The target is a universal stress protein from Candidatus Bathyarchaeota.

Target sequence: MKKFSFENIHQVLVPIDGSDYSVRAVEYATGLAKTQNAQVMLVYVVDELVVDQFSSGPKKDEVEAELKNDGQRAIHYAESLTQKAGVKSSSMLLKGRPFEQIVNTTKSFNIDLVVMGTYGRHGAERILIGSVAERVIEYSPCPVLVVK

Starting binder sequence: GSRKFRVAVSKNADPDELRSILKVYSLVVRLAEEPEDVLVLVPKKPGSLIVVWNEDSEEEDDEEVRRIARRLARRGGVEVEEIVVEVDDEDLD

The predicted pose of the binder on its target:
């Protein structure tokens, strides 16, 4: 496990879900990356549990397609934020369990810092750190910054 | 000026990592409109724990971060001490 160093922040991962909270997370990560001359990796995860609530067939396919389209729009918007700041970014649209995909990406790409928002698309006002963020904090091999 | 942070830290935490985490946290707070917009920074290292958050956070935020810190400490088999760390802007360069 690599020792965390302020001087060695090269790749910052930002999980996004299309919410205003994830957009704020992108903004914070972009500002940090600009200062550190780092790159941003943007990840949207289509939650397979949401898709799997539907029986196989056209409705399930429609729901999955809608979630993928939502993910692509969220990614495109987040990319525009990094581009406006002159920060290099890359992106991935994944499907699976959100926290597992985020942690696996963190490991696979040697991410130095994860920046997450406090709520997802359907978060409750009284819950500051949502279940996905809490699981990422628990299993991430690198530091996790949570912003509001 | 200076900033104060709450830190839940285990005895075996690496001081250099703590310093780096405080630098990141302070940088992000300077990017924020309000200090409480930055909730918590949690590095993960087997056998040790560092959790940093705002010293003047709302009570609900404090309790949520402490709940997570206690759970991480329990899972990691470490005991943590909560301290307040004051960092001058000059010391973050």
């Amino acid at each position: 496990m690599k020792k965390f160093s302020f001087e060695n922040i090269h790749q910052v991962l930002v999980p996004i879900d299309g919410s205003d909270y994830s957009v704020r997370a992108v903004e914070y990560a972009t500002g940090l990356a600009k200062t550190q001359n780092a790159q941003v990796m943007l990840v949207y995860v289509v939650d397979e549990l949401v898709v799997d609530q539907f029986s196989s067939g056209p409705k399930k396919d429609e729901v999955e397609a809608e979630l993928k389209n939502d993910g692509q729009r969220a990614i495109h918007y987040a990319e525009s934020l990094t581009q406006k700041a002159g920060v290099k970014s890359s992106s991935m649209l994944l499907k699976g369990r959100p926290f597992e995909q985020i942690v696996n990406t963190t490991k696979s790409f040697n991410i130095d810092l994860v920046v997450m928002g406090t709520y997802g698309r359907h978060g409750a006002e009284r819950i500051l750190i949502g279940s996905v963020a809490e699981r990422v904090i628990e299993y991430s091999p690198c530091p996790v910054l949570v912003v509001k | 000026g200076s900033r104060k942070f709450r830190v839940a830290v285990s005895k075996n935490a690496d001081p250099d990592e703590l310093r780096s985490i405080l630098k990141v946290y302070s940088l992000v707070v300077r990017l924020a409109e309000e200090p409480e917009d930055v909730l918590v920074l949690v590095p993960k290292k087997p056998g040790s724990l560092i959790v940093v958050w705002n010293e003047d956070s709302e009570e609900e935020d404090d309790e949520e971060v402490r709940r997570i810190a206690r759970r991480l400490a329990r899972r990691g088999g470490v005991e943590v001490e909560e301290i307040v760390v004051e960092v001058d802007d000059e010391d973050l360069d």

All structures and binding effects described here are predicted by computation and have not been measured in a laboratory.

## Design 1: E17P/K45N/R67H

E17P/K45N/R67H ranks far worse than the starting binder. In the binder's first helix, Glu17 lies against target Lys3 and hydrogen-bonds to the backbone of Phe4, whereas proline, with no polar side chain, only grazes Lys3. Asn45 gives up the strand's contact with target Met1, and His67, in the second helix, loses arginine's salt bridge to target Glu134. Any of these losses could contribute.

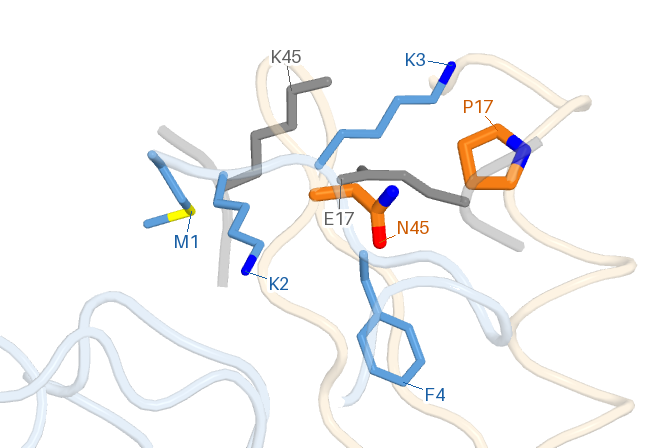
E17P and K45N near target Met1, Lys3 and Phe4, with old side chains gray, new ones orange and target residues blue. These views use one predicted model apiece and draw its polar contacts as dashes; the text goes by what most predictions agree on, which may be fewer bonds.

## Design 2: L27F/D37H/I68V

The swaps L27F/D37H/I68V are predicted to be neutral. In the first helix, Phe27 keeps leucine's contacts with target Leu32 and Thr35 while trading Phe6 for Gly31. Val68 meets target Ile129 and Glu134 just as isoleucine does, and loop position 37 stays peripheral. Retaining nonpolar character at 27 and 68 may explain the tolerance. The starting binder remains the current lead.

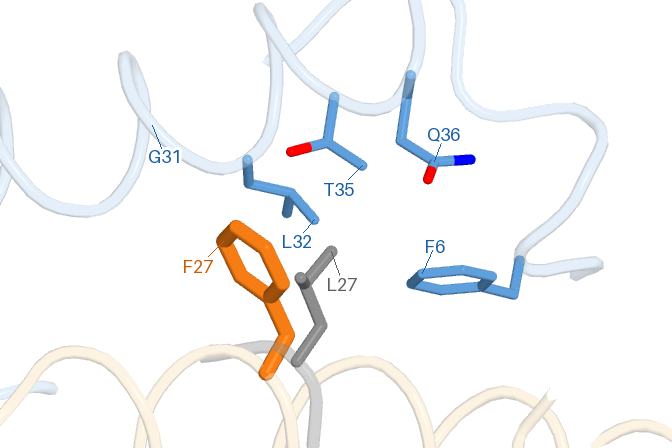
L27F beside target Phe6, Gly31, Leu32 and Thr35.

## Design 3: I21M/V28A/L31M

I21M/V28A/L31M outperforms the starting binder in silico. All three swaps lie in the first helix. Met21 preserves the contact with target Phe4, and Met31 extends beyond target Gly31 to Tyr28 and Leu32. Ala28 largely withdraws from target Tyr28 and Leu145, while binder Val38 now reaches Tyr28 and binder Leu39 reaches Thr118. A smaller residue at 28 may let its neighbors settle closer, although no swap is tested alone. This design becomes the current lead.

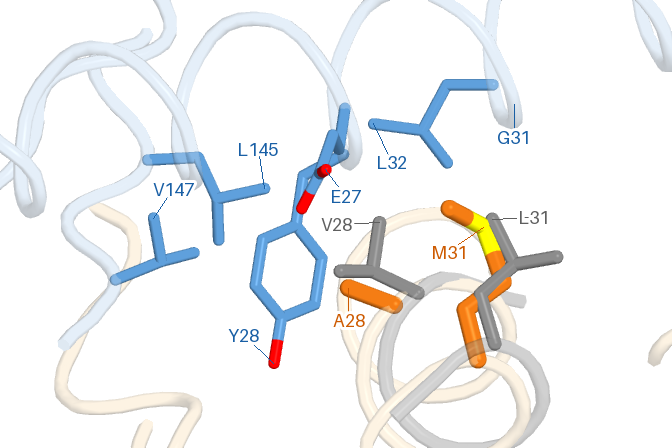
L31M and V28A among target Tyr28, Gly31, Leu32 and Leu145.

## Design 4: D37L/E60Y/R71N

D37L/E60Y/R71N is predicted to destabilize the complex relative to the current lead. Leu37 keeps the loop's backbone hydrogen bond to target Lys148 and adds a contact with Thr118. In the second helix, however, Tyr60 leaves target Arg126, and the short, uncharged Asn71 loses arginine's salt bridges to target Glu134 and Glu138. The binder also sits differently on the target, so the cost may extend beyond the lost charge pairing.

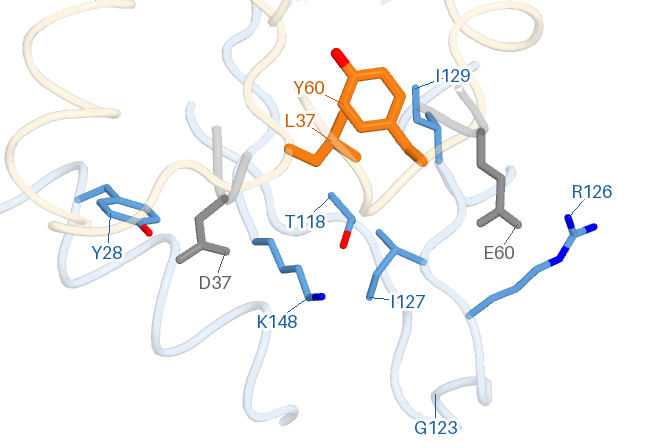
D37L and E60Y near target Thr118, Arg126, Ile127 and Lys148.

## Design 5: E17Q/L27Q/L72M

With E17Q/L27Q/L72M, the binder ranks worse than the current lead. Gln17 loses the hydrogen bond to the backbone of target Phe4. Of leucine's partners Phe6, Leu32 and Thr35, Gln27 retains only Leu32, and Met72 keeps target Ile137 but releases Glu138. Given the tolerance of phenylalanine at 27, a polar amide plausibly suits this largely nonpolar patch less well.

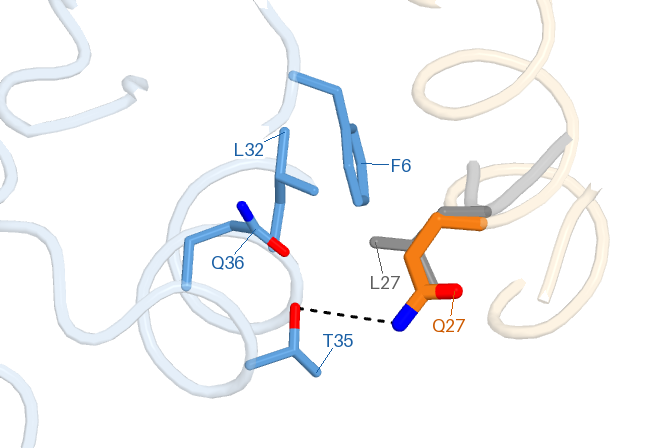
L27Q facing target Phe6, Leu32, Thr35 and Gln36.

## Design 6: D37Q/V42A/R67L

D37Q/V42A/R67L is predicted to diminish binding. Gln37 loses the backbone hydrogen bond to target Lys148. In the binder's pairing strand, Val42 covers target Ile137 and bonds backbone to backbone with Val144, and alanine does neither. Leu67 cannot form arginine's salt bridge with target Glu134. Strand pairing and charge pairing weaken together, so their costs cannot be separated.

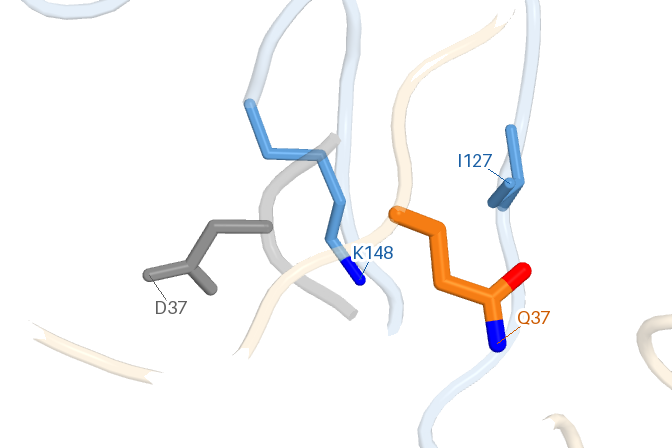
D37Q near target Ile127 and Lys148, with the old binder superposed on the new pose.

## Design 7: D16E/L41I/E58D

The conservative set D16E/L41I/E58D ranks about level with the current lead, which is retained. Glu16 maintains the salt bridge to target Lys3, and loop position 58 stays clear of the target. Ile41 loses target Val144 but still rests against Pro143 and Leu145, suggesting that either branched hydrocarbon serves at this strand position.

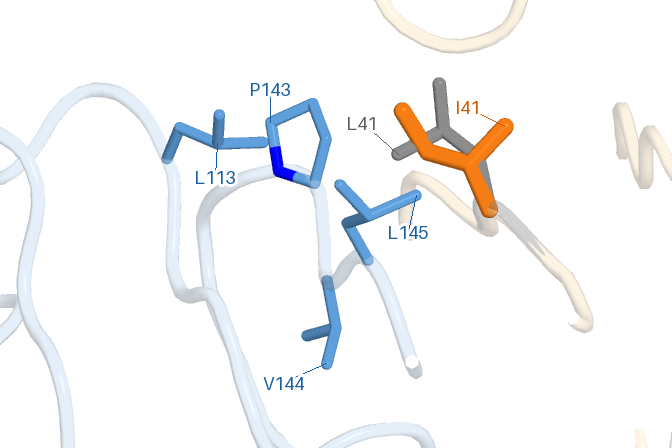
L41I against target Pro143, Val144 and Leu145.

## Design 8: S20W/V40W/K45D

S20W/V40W/K45D underperforms in silico by a wide margin. Binder Ser20 nestles against target Phe4, Ser5 and Phe6 and hydrogen-bonds to the Phe6 backbone. Tryptophan reaches Ile9 and Pro143 but forfeits that bond, and binder Glu17 and Met21 lose their holds on the target's N-terminal segment. Trp40 adds target Ile129, while Asp45 only brushes Met1. The bulk at 20 probably displaces more useful contacts than it creates.

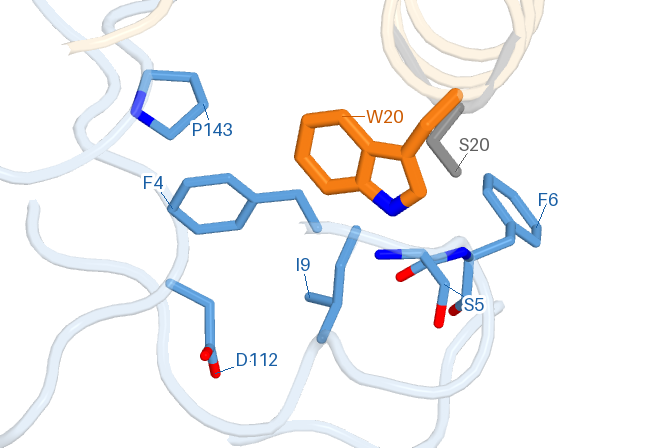
S20W among target Phe4, Ser5, Phe6, Ile9 and Pro143.

## Design 9: V38A/L39D/R71H

A strongly deleterious effect is predicted for V38A/L39D/R71H. Binder Leu39, in the pairing strand, lies against target Thr118, Val146 and Lys148. Aspartate keeps the backbone bond to Val146 and gains a salt bridge to Lys148, but abandons the packing with Thr118 and Val146. Ala38 loses target Tyr28, and His71 offers a hydrogen bond to target Glu138 in place of arginine's salt bridges. The new ion pair apparently cannot repay these losses.

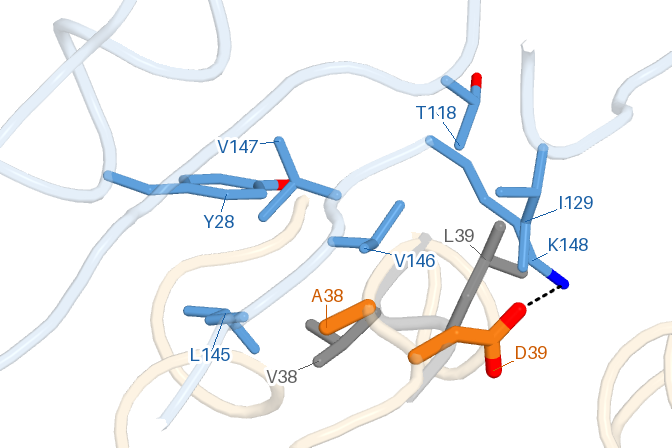
L39D and V38A near target Tyr28, Thr118, Val146 and Lys148.

## Design 10: A32D/L39N/E64D

A32D/L39N/E64D ranks far below the current lead. Loop residue Asp32 gains a hydrogen bond to target Tyr28, but Asn39 loses both leucine's packing and its backbone bond to target Val146. The shorter Asp64 no longer reaches the backbone of target Ile129 and touches Leu128 instead. Binder Asp37 also lets go of target Lys148, suggesting that this end of the strand loosens.

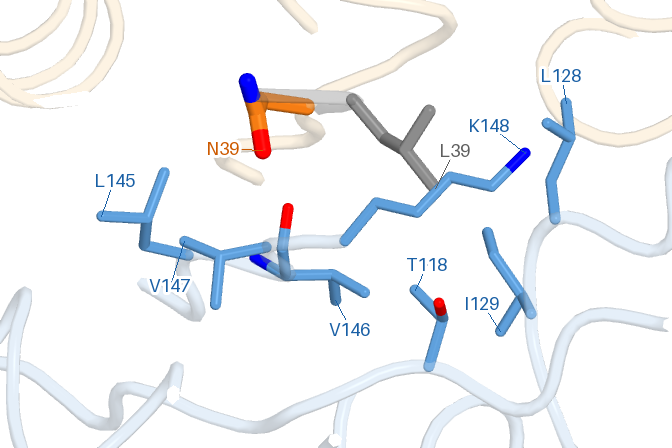
L39N near target Thr118, Leu145, Val146 and Lys148.

## Design 11: A32I/L39H/E64D

A32I/L39H/E64D is predicted to destabilize the complex severely. Ile32 still touches target Tyr28, and this time Asp64 keeps its bond to target Ile129. His39 retains the backbone bond to target Val146 but none of leucine's packing, while binder Asp37 and Val40 lose their backbone bonds. With the contacts at 32 and 64 preserved, the loss of Leu39 is the likeliest cause.

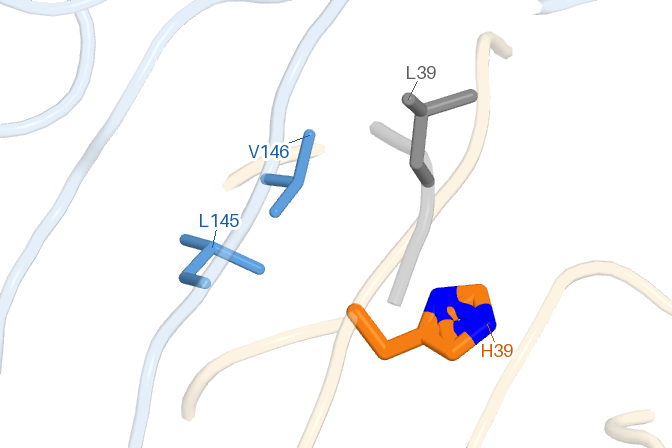
L39H beside target Leu145 and Val146, with the old binder superposed on the new pose.

## Design 12: A32S/D37E/V38M

The loop swaps A32S/D37E/V38M underperform the current lead in silico. Ser32 adds a hydrogen bond to target Tyr28, and Met38 extends to target Val147. Yet Glu37 loses the backbone bond to target Lys148, binder Leu39 slips off Thr118 and Lys148, and binder Val40 unpairs from Val146. The local gains seem to come at the expense of the adjoining strand.

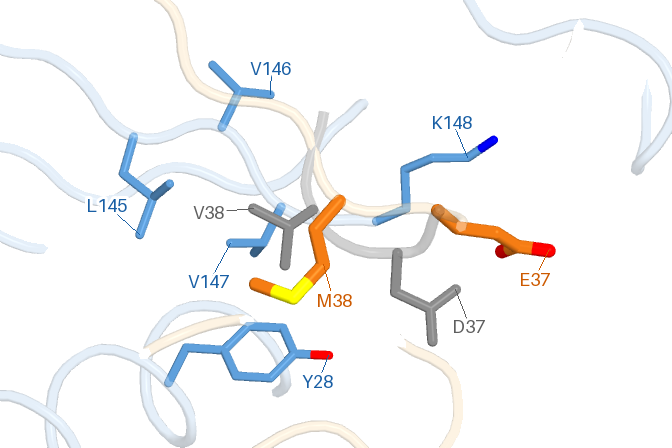
V38M and D37E near target Tyr28, Val147 and Lys148.

## Design 13: L39P/K44R/K45I

Binding is predicted to diminish with L39P/K44R/K45I. Proline has no backbone NH to donate, and Pro39 exchanges the pairing with target Val146 for a contact with Ile127. At the strand's other end, Arg44 loses lysine's hydrogen bond to the backbone of target Glu138, and Ile45 only skims target Met1 and Ser140. The strand thus appears less secure at both ends.

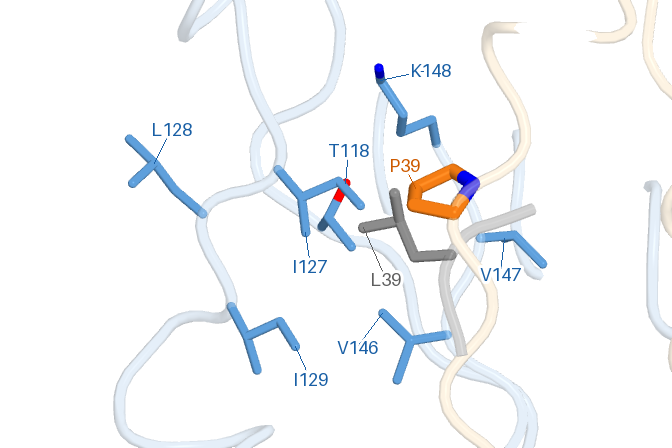
L39P among target Thr118, Ile127, Val146 and Lys148.

## Design 14: E17D/K23R/L41M

E17D/K23R/L41M is predicted to be deleterious. Arg23 reproduces lysine's contact with target Phe6 and its salt bridge to Glu7, and Met41 trades target Val144 for Phe4. Asp17 keeps glutamate's charge but seems too short to bond to the Phe4 backbone. Proline and glutamine also lose this bond, which suggests that position 17 needs both reach and charge.

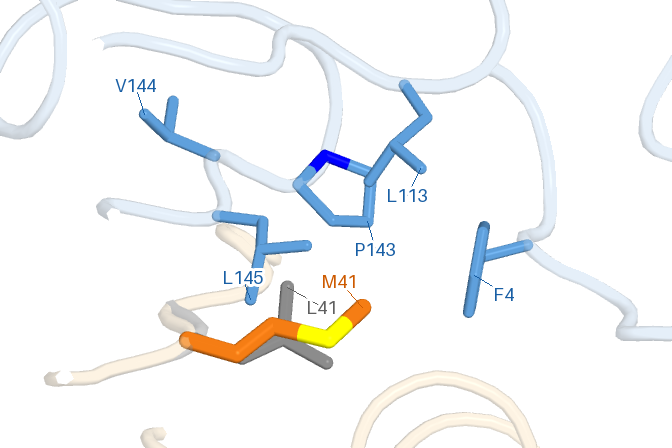
L41M near target Phe4, Pro143, Val144 and Leu145.

## Design 15: S20M/L39I/R75K

S20M/L39I/R75K ranks much worse than the current lead. Like tryptophan, Met20 loses the bond to the backbone of target Phe6, and binder Asp14 and Asp16 lose their salt bridges to Lys3. Ile39 makes no lasting contact with the target despite being leucine's isomer, so shape probably matters as well as hydrophobicity. Lys75 keeps the salt bridge to target Glu138 but not arginine's hydrogen bond to Tyr139.

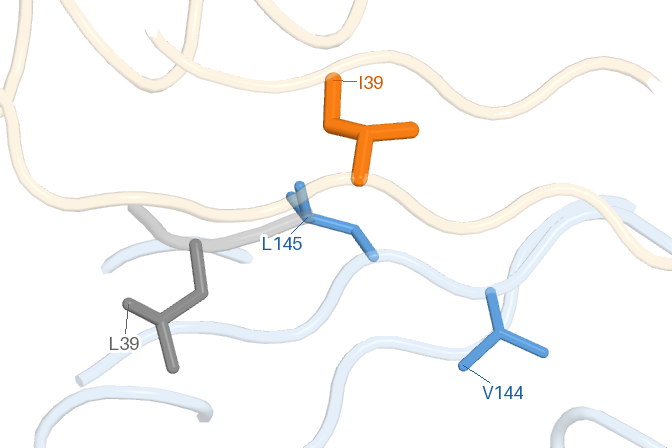
L39I near target Val144 and Leu145, with the old binder superposed on the new pose.

## Design 16: L39F/L41T/E64Y

L39F/L41T/E64Y underperforms in silico. Phe39 keeps its backbone bond to target Val146 and reaches Ile129 and Ile137, while Thr41 pairs with target Val144 but leaves Pro143 and Leu145. Tyr64 adds a hydrogen bond to target Glu134. Meanwhile, binder Val40 and Val42 lose their holds on Val146 and Ile137, respectively. With gains and losses so mixed, the contacts offer no clear explanation.

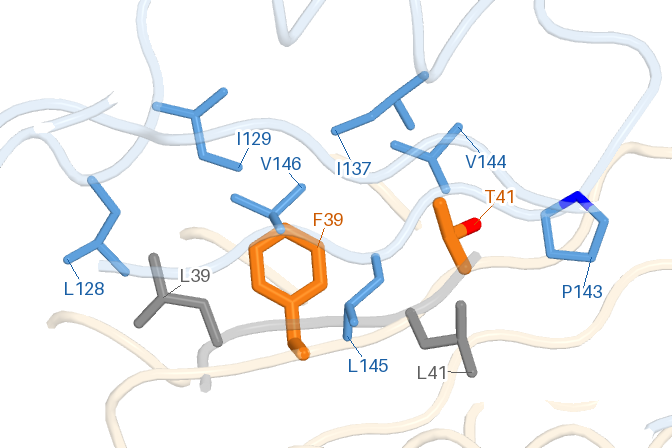
L39F and L41T among target Ile129, Ile137, Val144 and Val146.

## Design 17: M31L/V40A/P43Y

M31L/V40A/P43Y is predicted to boost binding over the current lead. Binder Pro43 touches only target Pro143, whereas tyrosine spreads across Phe4, Cys142 and Pro143. Ala40 sheds its side-chain contact with target Val146 but keeps the backbone bond. The restored Leu31 holds target Gly31 and Leu32 and releases Tyr28, which now hydrogen-bonds to binder Asp37. The aromatic ring at 43 is a plausible source of the gain, though it is not tested alone. These swaps are carried forward.

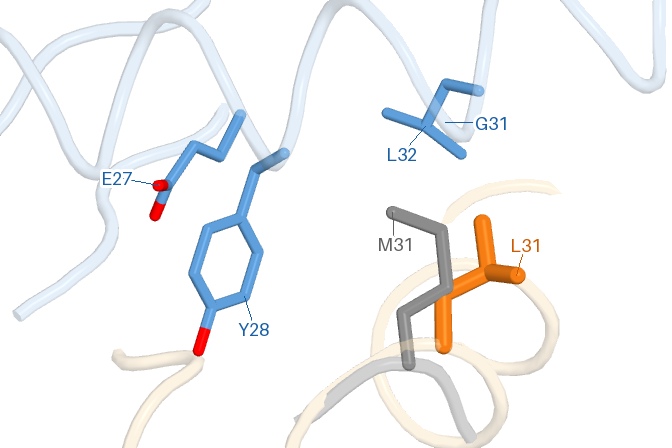
M31L beside target Tyr28, Gly31 and Leu32.

## The final binder

Design 17 is the best overall. It carries I21M/V28A/V40A/P43Y, ranks far better than the starting binder, and has a confidently predicted interface.

Final sequence: GSRKFRVAVSKNADPDELRSMLKVYSLAVRLAEEPEDVLALVYKKPGSLIVVWNEDSEEEDDEEVRRIARRLARRGGVEVEEIVVEVDDEDLD

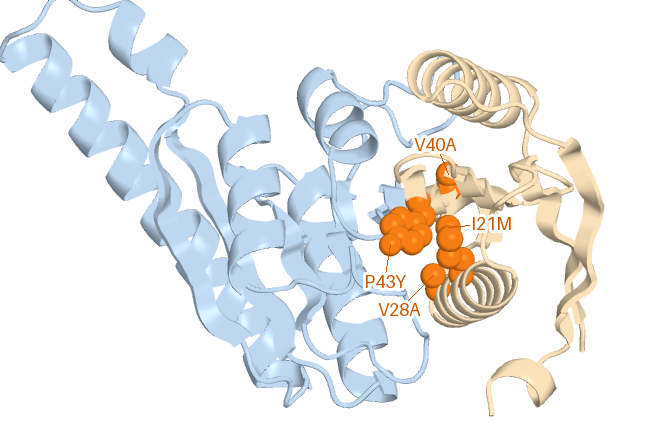
The final complex, with the target pale blue, the binder pale orange and side chains that differ from the start as orange spheres.

## What the predictions favor

The predictions favor a binder strand that pairs with target Val144 and Val146, preceded by a loop whose backbone holds Lys148. Leucine is preferred at binder position 39, since every design replacing it ranks worse, although always alongside other swaps. The preferred strand continues with a small residue at 40, leucine or isoleucine at 41, valine at 42 and tyrosine at 43.

In the first helix, acidic residues at 14 and 16 face target Lys3, while Glu17 and the small Ser20 bond to the backbone of Phe4 and Phe6. Nonpolar side chains at 21, 24, 27 and 31, with alanine at 28, cover the target surface running from Phe4 and Phe6 to Leu32 and Leu145. In the second helix, the favored arrangement has Glu64 bonding to the backbone of target Ile129 and arginines at 67, 71 and 75 facing Glu134 and Glu138.

The predictions argue against bulk at 20, a polar residue at 27, replacing Glu17, Leu39 or those arginines, and gaining side-chain contacts at the cost of backbone hydrogen bonds.